User: The target is the epoxide hydrolase EphG from Mycobacteriales: MTDEAPETLVPTTDNASLVEKFLFALADEDFDTVESLAAPELVWQNVGLPSIRGRARIMALLRRGEGKVGFAVKFHRIAGEGNTVLTERTDAIIIGPLRLQFWVCGAFELRDGQITLWRDYFDLLDCLVKAPLRAIAGIAIPSLRPRF

The starting design is a 77-residue minibinder: GNLFEKLDEFFELYDEIAEDEDGFDEDGEGFEELLLFAFDALDDDDDLESYFAAFFSLPFTFVLTFIEYNYRQYYHQ

Structure prediction before any mutation:
């Protein structure tokens, strides 16, 4: 009987690091890396809205924005336990000179090193009112442009 | 201007999706179509009106989809 040594060899990459890699790859428009970290059955959920199901559908949406809609992310907190990763972030959606920047909390589920659930919660007042107003103000008054 | 024309096209798309009994169902196809419109508004050159059309289409997509999806979930499941 081959005794598999206790796995003192190589620690597994933790799920929190994979989520960070996923969102930073998206921000870099490295869609091959984004896709490699997504399970075929990935569900992208913006809470309150219908889910978008399937890696192929989701990647088609993300790739459609290449070079047109920018993404940036700043992690405030990230914590993994088991197959779940929770994040507190500020995200930015960038459309030319307009920078839409808002708070996000996310819950991710992973399986075998791939993300199966990408669920984002955001404050509707922040996302739909304050962030748009800040983006517009930043065009008129550059010192007010949102940034990290 | 070009902005108002693009927004008119956005709301025409919304109206077509909203008339479909399955347009804003849990499968998310209507939501996806409105998102794609916002991205496609940026197919032209770097003009400010295209940036604003995409910029306004996103909040409208979220608000209108939120209303339609949640109304249908409560009354027409």
């Amino acid at each position: 009987m081959t005794d598999e040594a206790p796995e003192t060899l190589v620690p597994t990459t933790d799920n929190a690091s994979l989520v960070e890699k996923f969102l930073f790859a998206l921000a870099d428009e490295d869609f091959d890396t984004v896709e490699s970290l997504a399970a075929p059955e990935l569900v992208w959920q913006n809470v309150g809205l219908p889910s978008i199901r399937g890696r192929a559908r989701i990647m088609a949406l993300l790739r459609r924005g290449e070079g047109k809609v920018g993404f940036a992310v700043k992690f405030h907190r990230i914590a993994g336990e088991g197959n779940t990763v929770l994040t507190e972030r500020t995200d930015a959606i960038i459309i030319g000179p307009l920078r839409l920047q808002f708070w996000v909390c996310g819950a991710f589920e992973l399986r075998d090193g791939q993300i199966t659930l990408w669920r984002d919660y955001f404050d509707l007042l922040d996302c739909l009112v304050k962030a748009p107003l800040r983006a517009i103000a930043g065009i008129a008054i550059p010192s007010l442009r949102p940034r990290f | 201007g070009n902005l108002f024309e693009k927004l008119d096209e956005f709301f025409e798309l919304y109206d077509e999706i909203a008339e479909d009994e399955d347009g804003f169902d849990e499968d998310g196809e209507g939501f996806e179509e409105l998102l794609l419109f916002a991205f496609d508004a940026l197919d032209d050159d770097d003009d400010l009106e295209s940036y604003f059309a995409a910029f306004f289409s996103l909040p409208f997509t979220f608000v209108l989809t939120f209303i339609e999806y949640n109304y249908r979930q409560y009354y027409h499941q």

What is the site like?

Model: It is largely nonpolar, with a basic edge. The target offers a loop carrying Gly48, Leu49 and Pro50, a greasy stretch from Ile93 to Leu100, and another from Phe122 to Ile139. Its Arg57, Arg64 and Lys68 supply positive charge, facing the binder's second helix, while the third helix lies along the nonpolar surface. Every structure and binding effect here is a model's prediction, presumably a fair guess, and none is measured.

User: What does Asp27Phe/Phe62Gln do to the binder?

Model: It is predicted to diminish binding greatly, leaving no trustworthy pose. The binder's Asp27 makes a backbone hydrogen bond with target Arg57, and its Phe62 rests against target Leu49 and Phe122. A polar glutamine plausibly suits that oily spot poorly, but either swap could be responsible.

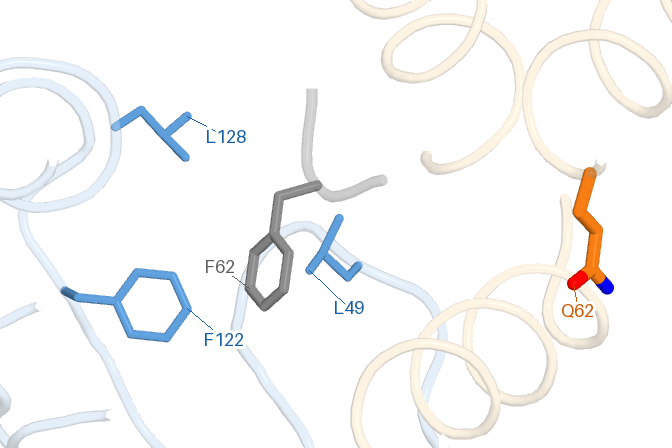
Phe62Gln, laid onto the earlier pose, with the old side chain gray, the new one orange, and target Leu49, Phe122 and Leu128 blue. Dashes in these pictures mark polar contacts in a single prediction; some don't hold up in repeat predictions, and the text doesn't count them.

User: And Val63Leu?

Model: This variant is more likely to bind, by the model, and becomes the running best. Both side chains touch target Leu128. Leucine reaches one carbon farther, so it probably fits more snugly against the same nonpolar partner.

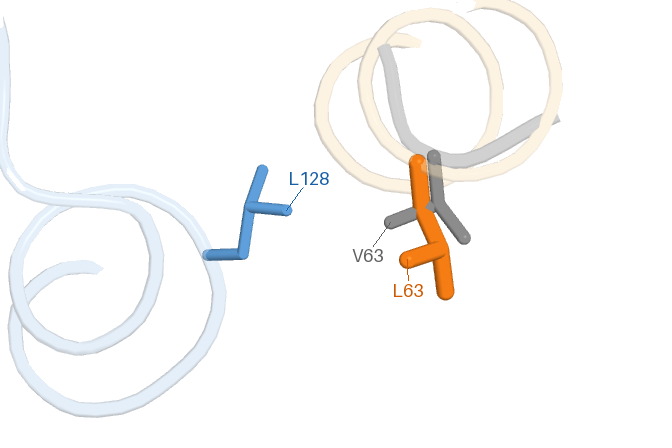
Val63Leu beside target Leu128.

User: How about Leu58Phe?

Model: It is predicted to diminish binding. In the third helix, Leu58 only grazes target Ile93 and Ile95, whereas phenylalanine presses against Val69 and Ile95. However, the binder's Ala54 loses target Ile95, and its Phe56 loses Ile136. The larger ring may gain its contacts by nudging the helix away from others.

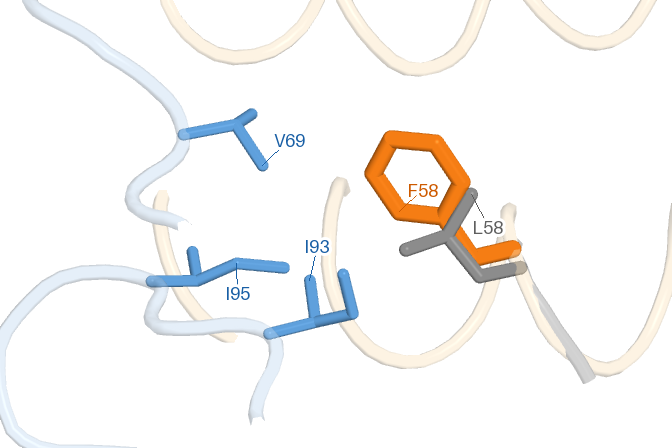
Leu58Phe with target Val69, Ile93 and Ile95.

User: What happens with Leu35Ala/Asp40Trp/Tyr69Leu?

Model: The model finds it far less likely to bind and cannot place it reliably. In the running best, Leu35 brushes target Ile52, Asp40 forms a salt bridge with target Arg64, and Tyr69 covers the target's Gly48 to Pro50 loop. A charge pair and an aromatic ring go together, so their costs cannot be separated.

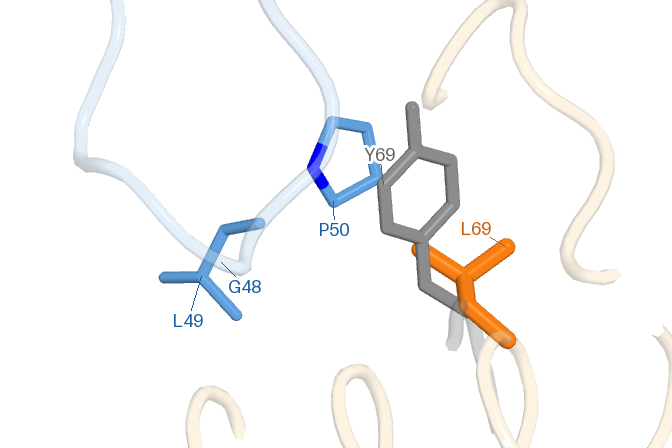
Tyr69Leu next to target Gly48, Leu49 and Pro50.

User: And Asp43Ala/Phe66Val/Asn70Asp?

Model: Binding is predicted to diminish sharply, with the pose left uncertain. The binder's Asp43 pairs with target Arg64 and Lys68, Phe66 touches target Gly48 and Leu124, and Asn70 hydrogen-bonds to the backbone of that glycine. Alanine has no charge, valine has less reach, and aspartate lacks asparagine's hydrogen-bond donor. Any of these could contribute.

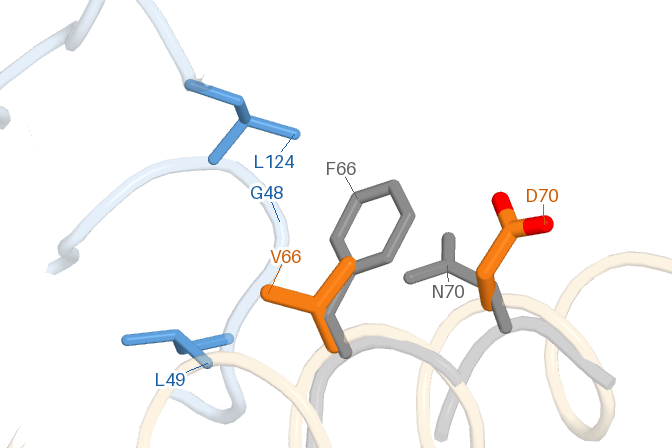
Phe66Val/Asn70Asp near target Gly48, Leu49 and Leu124.

User: What about Leu35Val/Leu58Gln?

Model: This pair is much less likely to bind, by the model, which settles on no dependable arrangement. The leucines only skim the target, Leu35 at Ile52 and Leu58 at Ile93 and Ile95, so direct contacts hardly explain it. They may help hold the binder's helices together, a job that a shorter or polar residue could do less well.

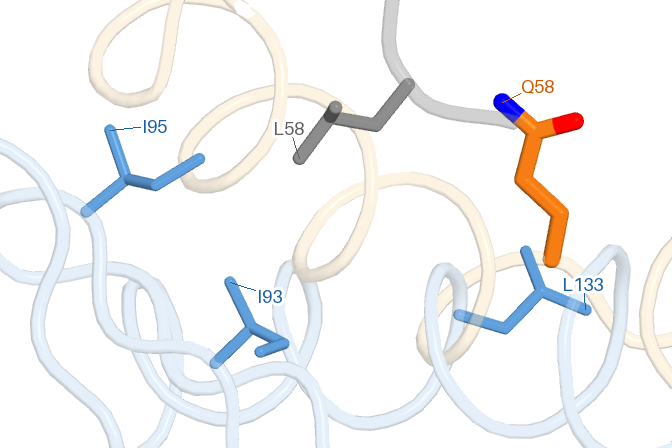
Leu58Gln, laid onto the earlier pose, with target Ile93, Ile95 and Leu133.

User: Does Leu48Val on the binder matter?

Model: Predicted binding is essentially unchanged, so the running best stays. Valine gives up a faint touch on target Pro97, and the binder's Phe56 slips off target Ile136. Both contacts appear dispensable here.

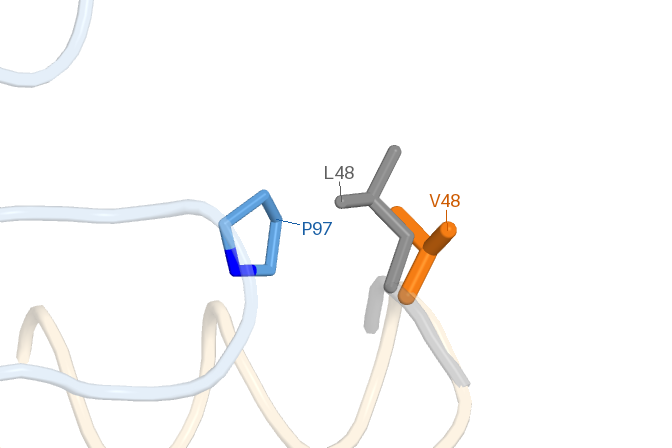
Leu48Val near target Pro97.

User: What does Asp25Glu/Tyr69Gln do?

Model: It is predicted to diminish binding, and its placement is doubtful. The loop residue Asp25 just reaches target Pro50, and glutamate keeps its charge. Glutamine, though, replaces the broad ring that lies over target Gly48, Leu49 and Pro50. That seems the likelier cause, although it is not isolated.

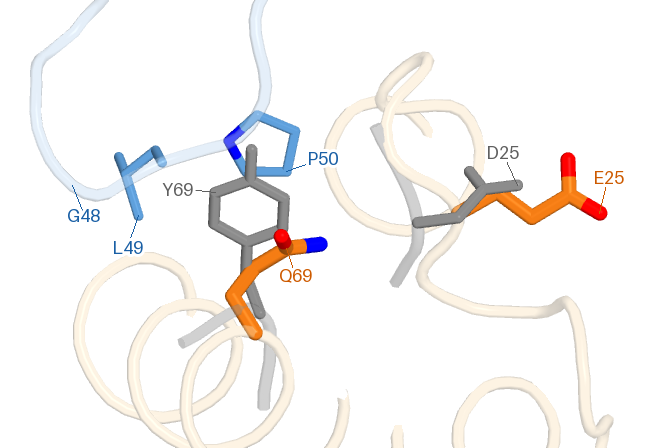
Asp25Glu/Tyr69Gln around target Gly48, Leu49 and Pro50.

User: And Glu32Val/Tyr69Ile?

Model: By the model, it is far less likely to bind, and no convincing pose emerges. The binder's Glu32 lies against target Arg57 and Leu61 and forms a salt bridge with the arginine, which valine cannot do. Isoleucine lacks tyrosine's flat face for the Gly48 loop of the target. Leucine, glutamine and isoleucine at binder position 69 all accompany losses, suggesting that the ring matters, but each comes with other swaps.

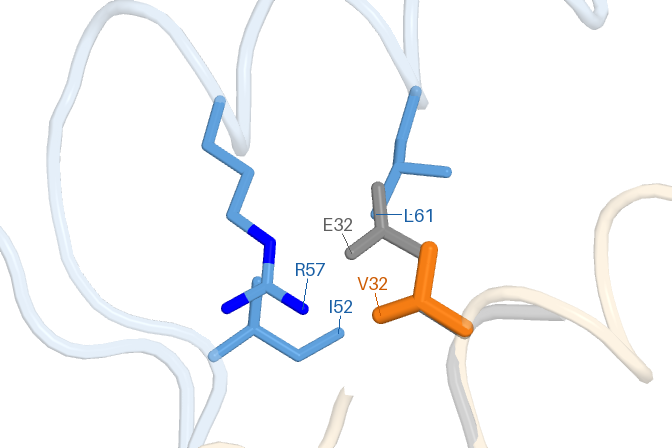
Glu32Val with target Ile52, Arg57 and Leu61.

User: How does Ala54Ser fare?

Model: It is about as likely to bind as the running best, by the model, and is not kept. Serine touches target Ile95 just as alanine does. This third-helix position apparently tolerates a small side chain with or without a hydroxyl.

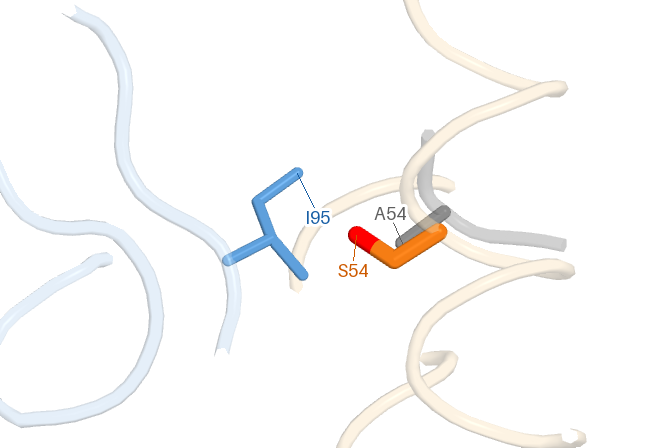
Ala54Ser beside target Ile95.

User: What about Glu32Arg/Phe55Asp?

Model: These swaps are predicted to diminish binding severely, and the model cannot dock the variant with confidence. Arginine puts a positive charge where Glu32 pairs with target Arg57. Aspartate puts a negative one where Phe55 nestles among target Leu98, Leu100, Pro132, Ala135 and Ile136. Charge repulsion and the cost of burying a charge are both plausible causes.

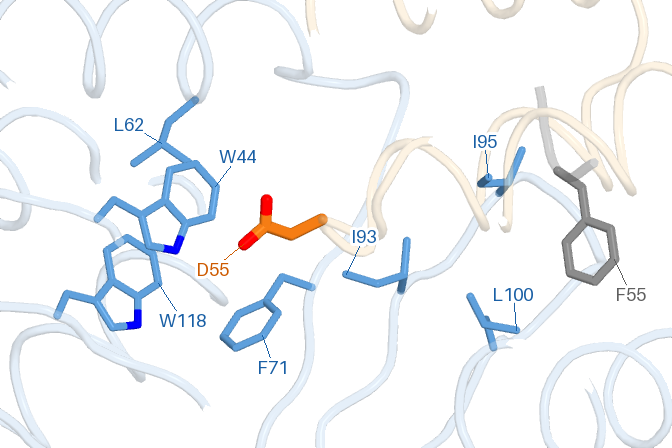
Phe55Asp, laid onto the earlier pose, with target residues including Ile93, Ile95 and Leu100.

User: And Glu32Met by itself?

Model: The model rates it less likely to bind. Methionine keeps target Leu61 and picks up Ile52, and the binder's Leu35 now reaches Leu61 too, but the salt bridge to target Arg57 is gone. Extra nonpolar contact seemingly cannot repay that loss, which also fits the valine and arginine variants at this position.

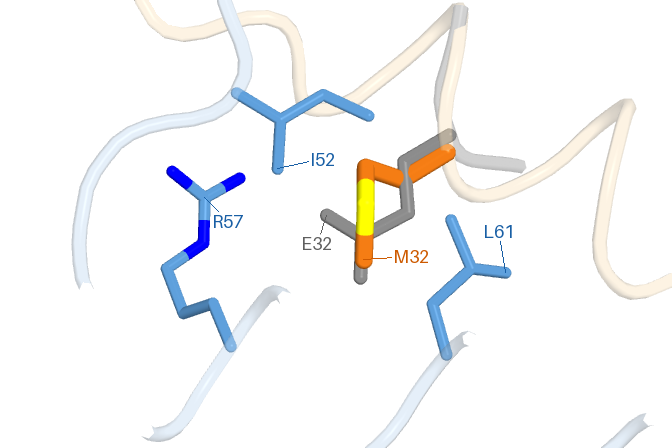
Glu32Met among target Ile52, Arg57 and Leu61.

User: What does Asp47Ser/Phe62Met do?

Model: It is predicted to boost binding and takes over as the running best. Binder position 47, in a loop, has no lasting contact either way. At position 62, phenylalanine touches target Leu49 and Phe122, while methionine touches Phe122 and Leu128. A flexible nonpolar chain may fit this hollow better, though the serine could also contribute.

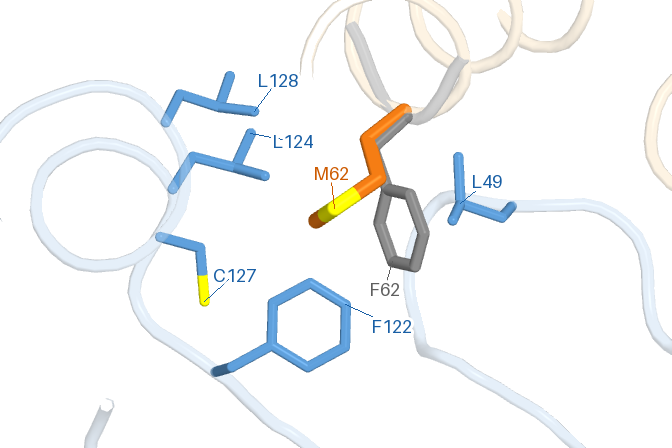
Phe62Met with target Leu49, Phe122, Leu124, Cys127 and Leu128.

User: Then what about Met62Leu?

Model: That swap is predicted to diminish binding. Leucine holds on to target Leu128 but loses Phe122, which both methionine and phenylalanine reach. Being nonpolar is apparently not enough here, and the shorter, branched chain may be unable to span the gap.

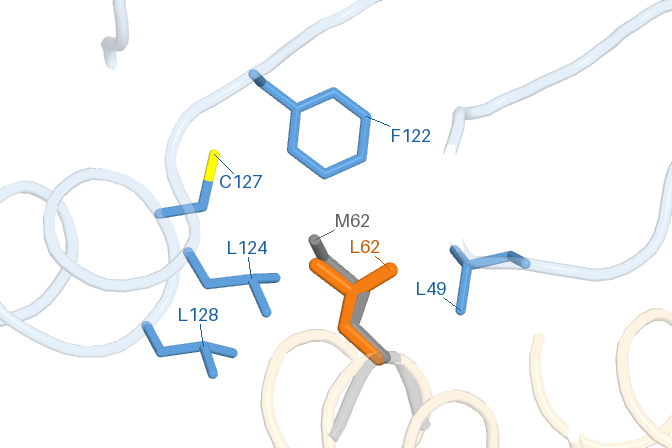
Met62Leu with target Leu49, Phe122, Leu124, Cys127 and Leu128.

User: And Pro59Leu?

Model: The variant is more likely to bind, by the model, and is carried forward as the running best. Proline touches target Leu128, whereas leucine meets Pro132. Proline also sits inside the binder's third helix, where it cannot donate a backbone hydrogen bond. The gain could come from a steadier helix, the new nonpolar contact, or both.

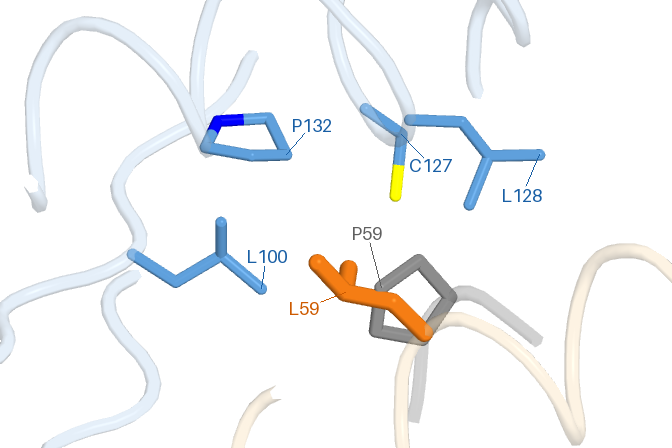
Pro59Leu near target Leu100, Cys127, Leu128 and Pro132.

User: How about Asn70His?

Model: The model sees no real change in binding, and asparagine stays. Histidine loses the hydrogen bond to the backbone of target Gly48 and finds no regular partner in its place. That bond, near the end of the third helix, therefore seems to add little.

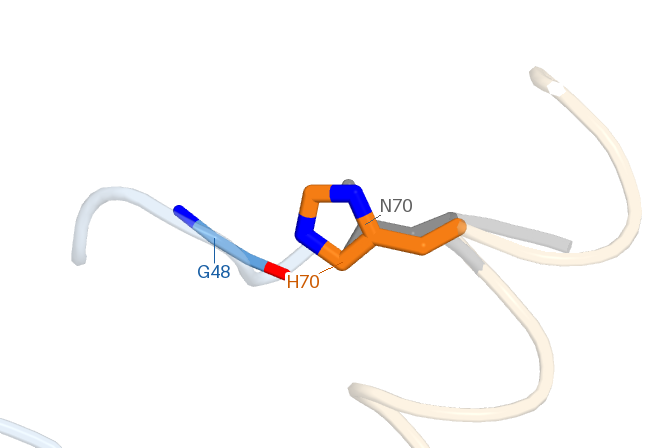
Asn70His near target Gly48.

User: What happens with Lys6Tyr/Glu19Ala/Asp27Asn?

Model: Together they are predicted to boost binding, giving a new running best. Positions 6 and 19, in the binder's first helix, stay clear of the target, and Asn27 keeps the backbone hydrogen bond that Asp27 makes with target Arg57. The contacts do not explain the gain, and no single swap can take the credit.

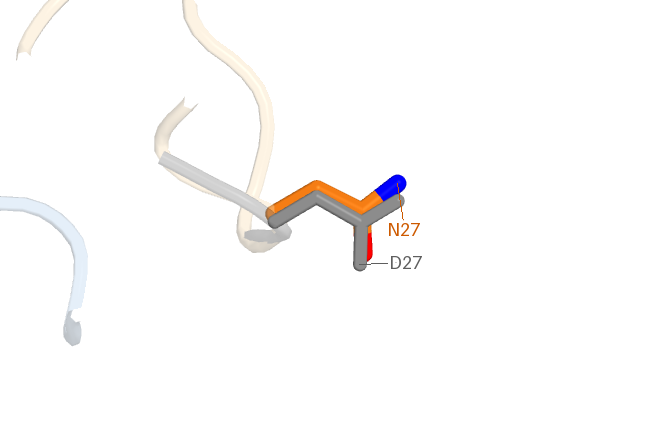
Asp27Asn, with no target residue close enough to be drawn.

User: And Ser50Ala/Tyr51Lys?

Model: Predicted binding stays about level, so neither swap is kept. Binder position 50 is out of contact before and after. Lysine retains tyrosine's contacts with target Ile95 and Gly96, probably through its long carbon chain, but loses Pro97. Elsewhere, the binder's Leu48, Phe56 and Leu59 gain target Pro97, Ile136 and Leu100, respectively, which may offset the loss.

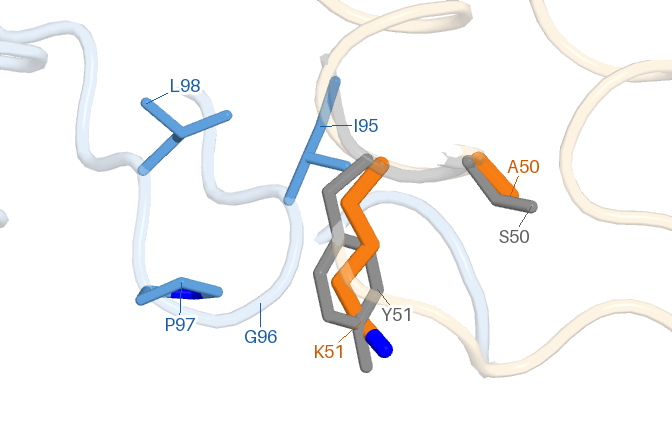
Ser50Ala/Tyr51Lys beside target Ile95, Gly96, Pro97 and Leu98.

User: Which design comes out best overall?

Model: The one carrying Lys6Tyr/Glu19Ala/Asp27Asn/Asp47Ser/Pro59Leu/Phe62Met/Val63Leu. By the model, it is far more likely to bind than the starting design, and its interface is predicted with confidence.

Its sequence is: GNLFEYLDEFFELYDEIAADEDGFDENGEGFEELLLFAFDALDDDDSLESYFAAFFSLLFTMLLTFIEYNYRQYYHQ

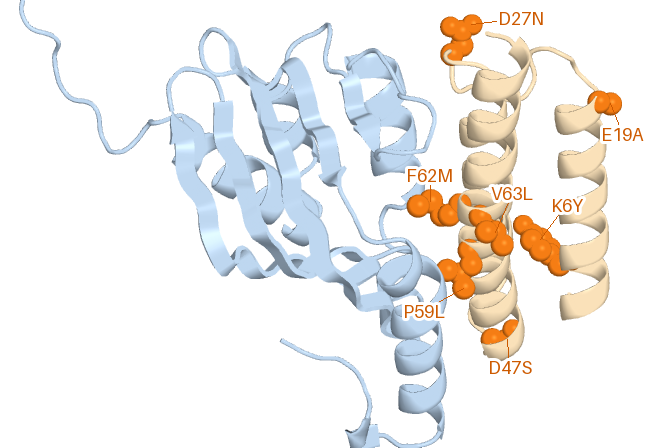
The final complex, with the target pale blue, the binder pale orange, and side chains that differ from the start as orange spheres.

User: So what does this target want from a binder?

Model: The predictions favor acids along its basic edge and well-fitted nonpolar side chains across the rest. On the binder's second helix, the clearest case is Glu32 facing target Arg57. Asp40 and Asp43 pair with target Arg64, and Asp43 also with Lys68, though they are changed only alongside other swaps. Around them, the binder's Phe31, Leu36, Phe39 and Leu42 make nonpolar contacts that no variant tests.

On the third helix, the model favors leucine at 59 and 63, against target Pro132 and Leu128, and methionine at 62, which meets target Phe122 and, in the final design, Leu49. The binder's Phe55 in its greasy pocket, and Phe66 and Tyr69 over the target's Gly48 loop, look worth keeping as aromatics, again on evidence from combined swaps. Binder positions 48, 50, 51, 54 and 70 tolerate the swaps tried.

The predictions argue against removing or reversing the charge at binder position 32, enlarging Leu58 to phenylalanine, shortening Met62 to leucine, or keeping proline at 59. Less directly, they discourage shrinking Leu35 or putting polar side chains at 55, 58 and 62. Added contact alone is a poor guide, since it can cost a salt bridge or a neighbor's fit.